The target is a DUF5615 domain-containing protein from an unclassified Cenarchaeum.

Target sequence: MGTSVLVDAQTKGWGTDNEEQIRQAYTDVKYVGESPNLPSDSSDHVIASYCLDNDCDLLTQDKKAYTPWLDQGVDKVHISIFSRGKQTIYLVQKA

Starting minibinder: SSLPVRILLIIFLLNMAKTPKSALFIKKVLEERMKKNGASSLMKEALQAIKNHIKKNFPGELPGKVSKEEEEDINDIISDIEAAD

A model of the two together, with the target as the first chain:
């Protein structure tokens, strides 16, 4: 439940399209692949480490993106699923 | 529900409002459900968001028909909004 969210590379288009609304929940909206953030080819493990180190939530289209969070000593991960039509967005939060 | 979850529900609602027809249909469904079931704070926020969206993007538009698939998707997201409160 932080004030920051990281949007992964696959989700950047959706993130930028909806950034005005996202900023109603998050004061800091970060995108993988934009300096000084992670490179666009960062693995799920690297993304999870970044989010945990920086107290960021994660917006992703990858169902499995949460699994490395558990590997890094987080007791609980909260996952919310938003799916309509062909679009599915996962919100991953440390519980 | 948490603030990010509430905002994402509204994002998905607004993303269904791609045309004047769909935007006005969303507004209609929200108004009907609020009249029938009462108006939660999130339902009120969603109604205001769709009103602002229509004003900004589709001023002066007339209602039209949405597809059956669109209707189902719109009702599903509104049901999630209704349940989140």

All structures and binding effects here are computed predictions, and none has been measured experimentally.

## Variant 1

The first swap is Val5Phe, in binder helix 1, where valine rests against target Phe82. Flagging this one as probably far looser than the running best, which is the starting design. No reliable pose emerges, perhaps because the ring is too bulky for this spot as the helix currently lies.

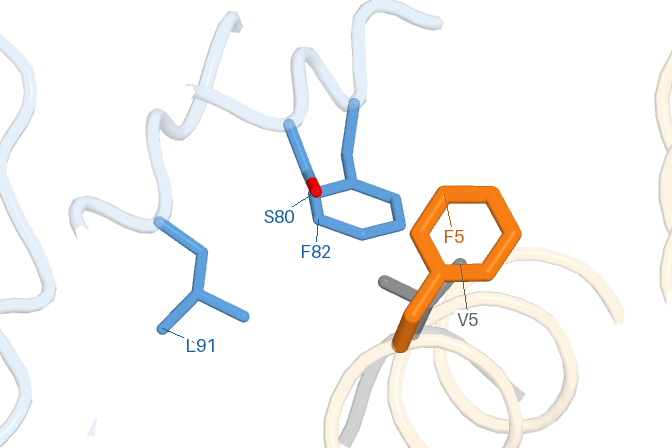
Val5Phe near target Ser80, Phe82 and Leu91, with the old side chain gray, the new one orange and target residues blue. Each close-up shows one of several predicted models, with close polar atoms joined by dashes; the discussion ignores those that don't recur across predictions.

## Variant 2

Val5Met and Leu9Phe replace helix 1 residues touching target Phe82, and Ile77Met replaces a helix 4 residue touching target Arg84. This binder should hold the target about as avidly as the running best, which stays.

All keep their partners, and Met5 also reaches target Ser80. Binder Lys56 gains a salt bridge to target Glu20, while binder Phe12 loses target Trp14. These hydrophobic substitutes seem to do much the same job as the originals.

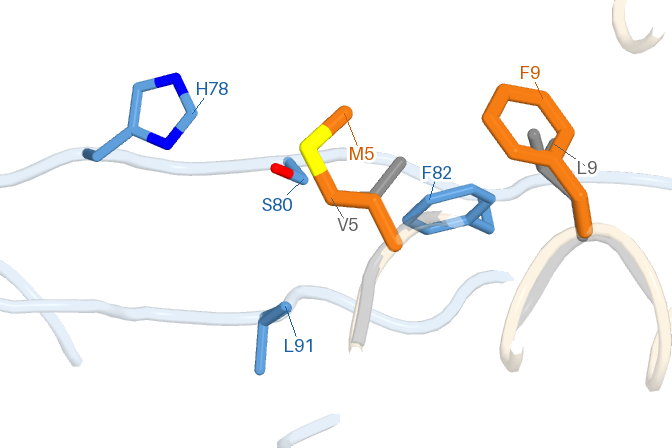
Val5Met and Leu9Phe with target His78, Ser80, Phe82 and Leu91.

## Variant 3

The swaps are Leu9Met, Asn15Phe and Ile77Gln. Leu9 lies on target Phe82, Asn15 in helix 1 grazes target Trp14 and Asn18, and Ile77 lies on target Arg84. Scored against the running best, predicted binding is much worse.

The model cannot place the binder with confidence. Crowding at position 15 or lost hydrophobic packing at 77 could be responsible.

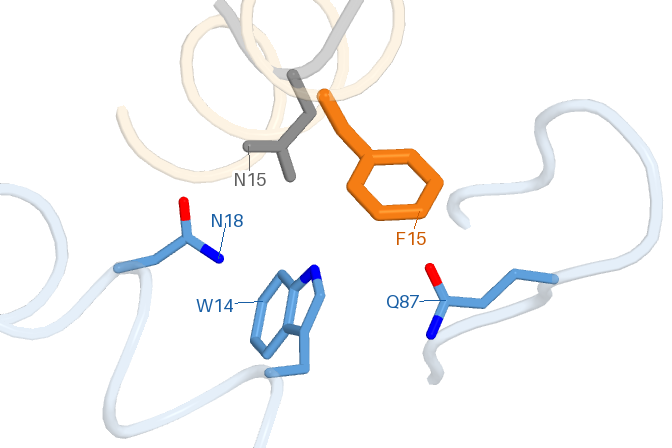
Asn15Phe beside target Trp14, Asn18 and Gln87.

## Variant 4

Lys56Leu changes a helix 3 residue that brushes target Glu20. Asp76Pro and Ile77Val change helix 4 residues that meet target Arg84, through a backbone hydrogen bond and packing respectively. The predicted grip loosens.

Leu56 and Pro76 make no lasting contact, and Val77 only skims target Ser83. Binder Leu8 and Phe12 lose target Leu59 and Gln87, respectively. Proline may distort the helix, while the shorter valine appears to fall short of the arginine.

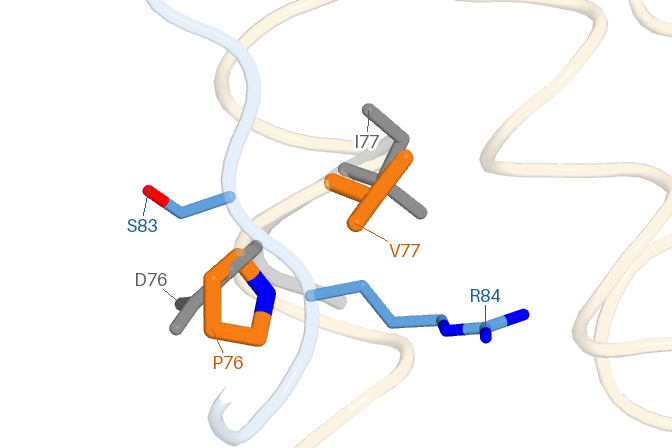
Ile77Val and Asp76Pro with target Ser83 and Arg84.

## Variant 5

Pro4Lys, Leu8His and Ile11Phe all fall in helix 1. Pro4 touches target Ala25 and Tyr26; Leu8 touches target Trp14, Leu59 and Phe82; and Ile11 touches target Trp14, Asn18, Gln21 and Ile22. Flagging the set as probably far looser than the running best.

No dependable complex is found. A polar histidine among hydrophobic neighbors is a plausible cause, though the other swaps could contribute.

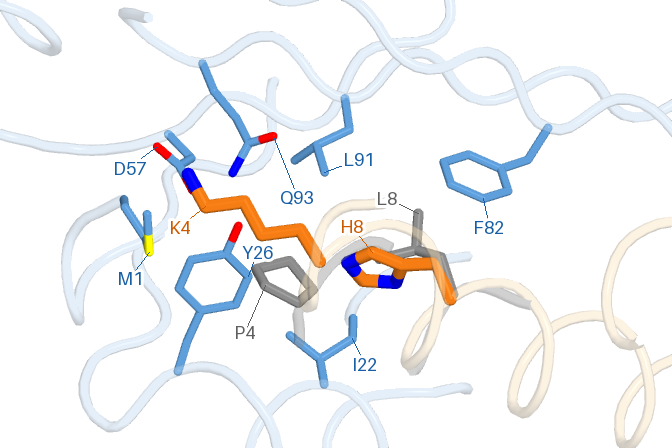
Overlay of Leu8His and Pro4Lys near target Ile22, Tyr26, Phe82 and Leu91.

## Variant 6

Asp73Leu and Asp80Ile remove acidic side chains from helix 4. Asp73 lightly touches target Arg84 and Gly85, while Asp80 forms a salt bridge with that arginine. The binder should attach far less avidly than the running best.

Its placement is uncertain. Neither hydrophobic replacement can pair with the arginine's charge, which may explain the drop.

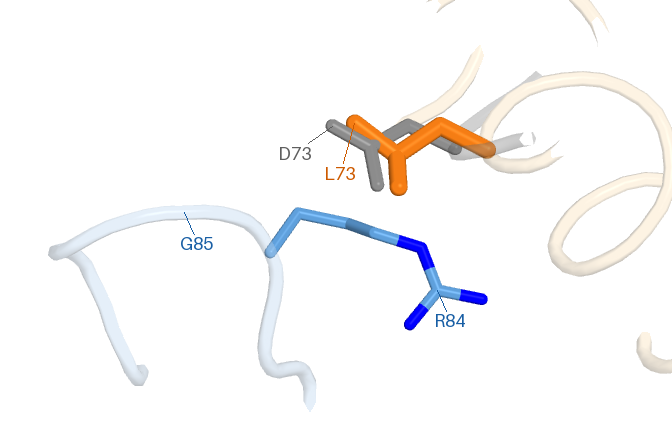
Asp73Leu next to target Arg84 and Gly85.

## Variant 7

Val5Ala trims the residue on target Phe82, and Ile11Asp puts a charge where isoleucine meets target Trp14, Asn18, Gln21 and Ile22. Computed binding is judged roughly equivalent, so the running best stays.

The binder repositions, with Asp11 against target Gln21 and Gln24 and Ala5 making only faint contact. Binder Leu8 trades target Trp14 for Ile22 and Ala25, while binder Leu3 and Pro4 leave that alanine. Gains and losses seem to cancel.

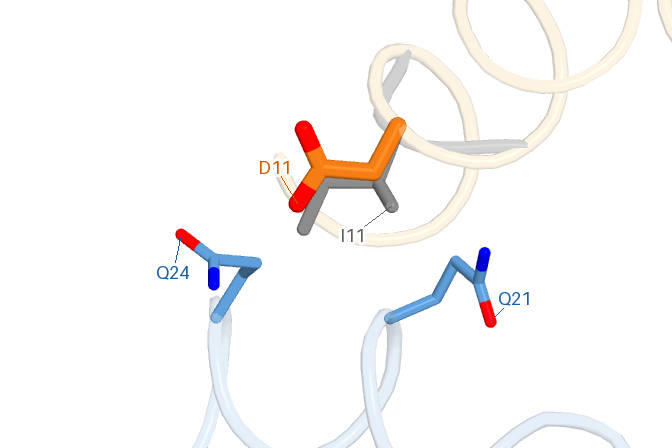
Overlay of Ile11Asp with target Gln21 and Gln24.

## Variant 8

Ile10Thr, Ile11Thr and Phe12Asp make a stretch of helix 1 polar. Ile10 has no regular partner, Ile11 lies along the target helix around Gln21, and Phe12 nestles among target Trp14, Phe82, Ser83, Arg84, Gln87 and Ile89. The modelled grip loosens.

The pose moves. Thr10 stays free, Thr11 hydrogen-bonds to target Gln24, and Asp12 forms a salt bridge with target Arg84. These polar links probably cannot repay the loss of the ring's broad packing.

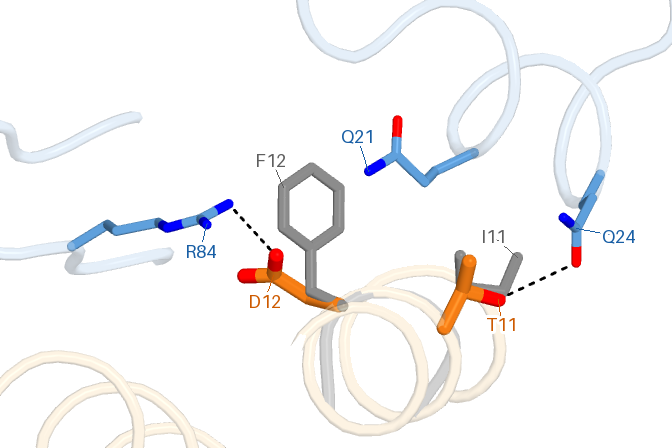
Overlay of Phe12Asp and Ile11Thr with target Gln21, Gln24 and Arg84.

## Variant 9

Leu9Tyr changes a contact with target Phe82, and Ile11Ser shrinks the residue against target Trp14, Asn18, Gln21 and Ile22. Flagging the pair as probably far tighter than the running best, and both are carried forward.

The binder settles into a shifted pose. Tyr9 lies against target Ile81 and Phe82 and hydrogen-bonds to the Ile81 backbone. Ser11 bonds to the backbone of target Gln21 and touches Gln24. Binder Ser2 gains a hydrogen bond to target Gln93, Val5 moves to target Ser80, and Leu8 reaches target Ile22.

Aspartate and threonine at position 11 also came with shifts, so a smaller polar residue may let the helix reseat, here with tyrosine anchoring it. Neither swap is tested alone.

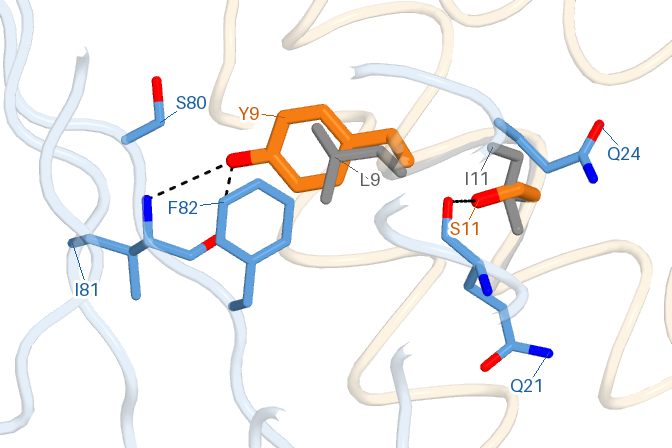
Overlay of Ile11Ser and Leu9Tyr with target Gln21, Gln24, Ile81 and Phe82.

## Variant 10

Leu8His replaces the leucine now touching target Ile22 and Phe82, and Tyr9Ser removes the ring on target Ile81 and Phe82. This binder is expected to hold far less avidly than the running best.

No trustworthy pose results. Histidine likely suits the hydrophobic patch poorly, and serine is probably too short to reach tyrosine's backbone partner.

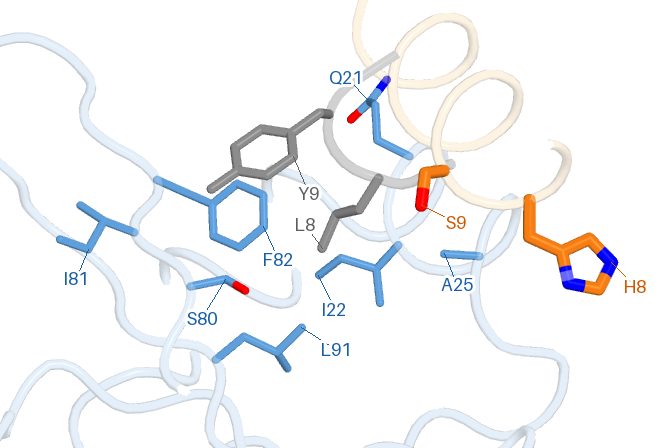
Overlay of Leu8His and Tyr9Ser with target Ile22, Ile81 and Phe82.

## Variant 11

Ile77Phe enlarges a helix 4 residue that now only grazes target Ser83 and Arg84. Scored against the running best, its predicted binding is better, and the swap is kept.

Phe77 presses against target Phe82 and Arg84, apparently filling space left open by the shift. Binder Leu8 adds target Ala25 and Tyr26, and binder Asp80 adds target Ile81. This seems to outweigh the hydrogen bonds lost from binder Asn15 and Asp76.

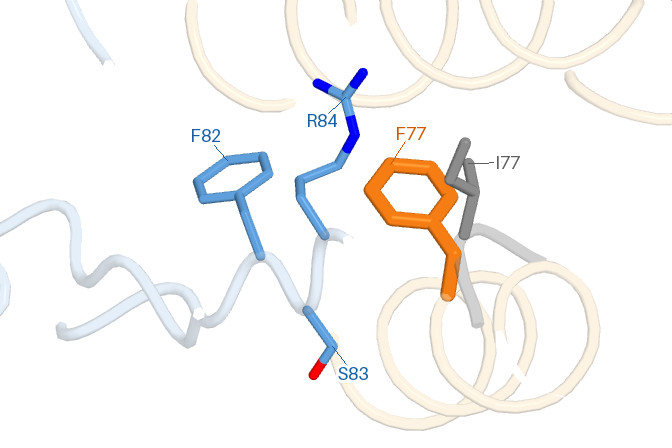
Ile77Phe with target Phe82, Ser83 and Arg84.

## Variant 12

The swaps are Leu8Gln, Ser11Thr and Asp80Arg. Leu8 sits among target Ile22, Ala25, Tyr26 and Phe82, and Ser11 bonds to the backbone of target Gln21. Asp80 hydrogen-bonds to both the side chain and backbone of target Ser83. The predicted grip loosens sharply.

The model finds no convincing arrangement. Glutamine brings polarity into a hydrophobic site and arginine cannot accept hydrogen bonds as aspartate does, so either could be to blame.

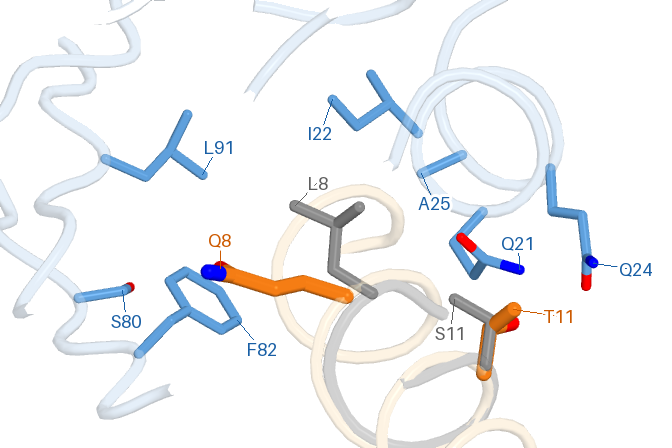
Overlay of Leu8Gln and Ser11Thr with target Gln21, Ile22, Ala25 and Phe82.

## Variant 13

Ser2Asn alters a loop residue hydrogen-bonded to target Gln93. Ile26Val in helix 2 and Gln48Glu in helix 3 alter residues without steady target contacts. Flagging these as probably indistinguishable from the running best, which stays.

Asn2 keeps the bond and the others remain off the interface, so little appears to change.

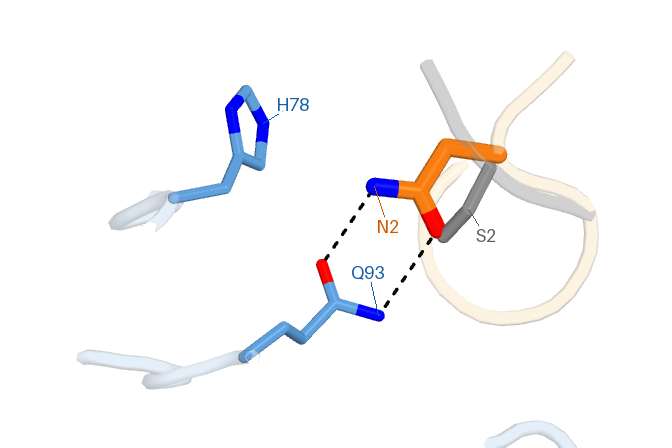
Ser2Asn near target His78 and Gln93.

## Variant 14

Tyr9Leu and Ser11Ile restore the starting residues in place of those bonded to the backbones of target Ile81 and Gln21. The binder should hold far less avidly than the running best.

Both bonds vanish and the original contacts largely return, with Ile11 back on target Trp14 and binder Val5 back on target Phe82. This supports the idea that positions 9 and 11 together set the pose, even with Phe77 present.

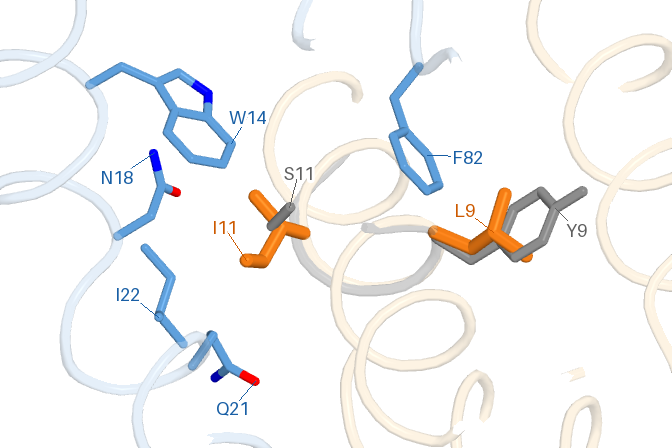
Overlay of Ser11Ile and Tyr9Leu with target Trp14, Asn18, Gln21 and Phe82.

## Variant 15

Val5Phe comes with Asn52Lys in helix 3 and Asp85Asn at the binder's C-terminus. Val5 now touches target Ser80, and the other two have no stable partner. Computed binding is judged better than that of the running best, and all three swaps are kept.

Phe5 rests on target His78, Asn85 brushes the same histidine, and Lys52 stays clear. Binder Tyr9 gains packing against target Ser80 and Ile81. The shifted pose may offer room that the ring lacked in variant 1, although its contribution is not isolated.

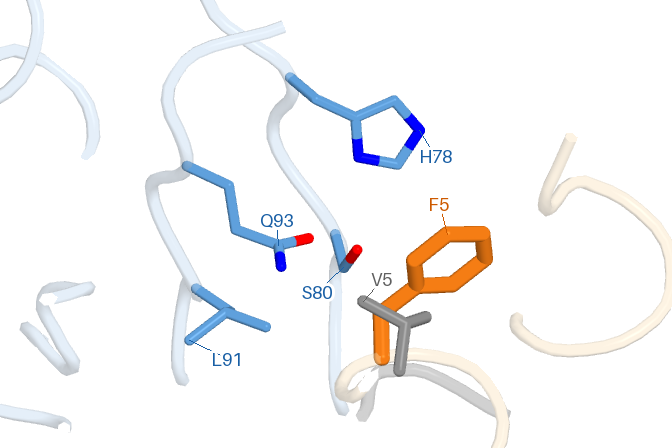
Val5Phe with target His78, Ser80, Leu91 and Gln93.

## Variant 16

Asp73His changes a residue barely reaching target Gly85, and Asp80Val changes one that touches target Ile81 and hydrogen-bonds to Ser83. The modelled grip loosens greatly.

His73 meets target Arg84, but Val80 makes only glancing contact and the Ser83 bonds are gone. Binder Tyr9 and Phe77 also lose packing on target Ile81 and Arg84, respectively. Losing the Asp80 carboxylate is the likeliest explanation.

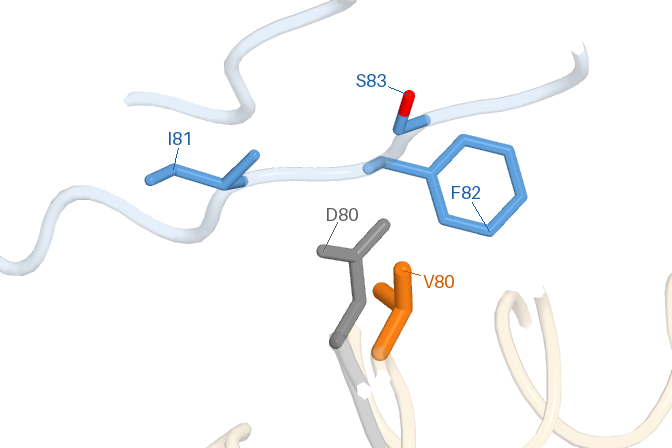
Asp80Val with target Ile81, Phe82 and Ser83.

## What the target wants

The best design overall is variant 15, carrying Val5Phe, Leu9Tyr, Ile11Ser, Asn52Lys, Ile77Phe and Asp85Asn. It is predicted to bind far better than the start, with a confidently modelled interface.

Final sequence: SSLPFRILYISFLLNMAKTPKSALFIKKVLEERMKKNGASSLMKEALQAIKKHIKKNFPGELPGKVSKEEEEDINDFISDIEAAN

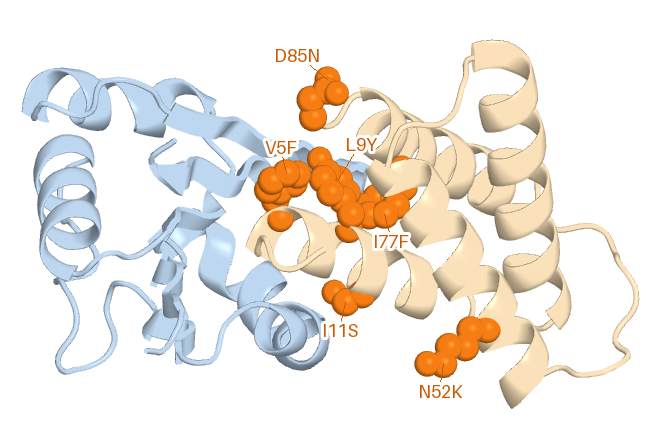
The final complex, with the target pale blue, the binder pale orange and side chains that differ from the start as orange spheres.

The predictions favor a hydrophobic cluster around target Phe82, built from binder Leu8, Tyr9, Phe12 and Phe77. Leu8 also covers target Ile22, Ala25 and Tyr26, while Phe12 extends to target Trp14 and Arg84. Phenylalanine at binder position 5 looks suitable only in the shifted pose, where it meets target His78.

Around this cluster, the models prefer well-placed hydrogen bonds: binder Tyr9 to the backbone of target Ile81, the small Ser11 to the backbone of target Gln21, and Asp80 to target Ser83.

They disfavor polar residues at binder position 8, losing the ring at 12, replacing Asp80, proline at 76, and returning to leucine and isoleucine at 9 and 11. Each of these warnings rests on combined swaps, so the individual costs remain uncertain.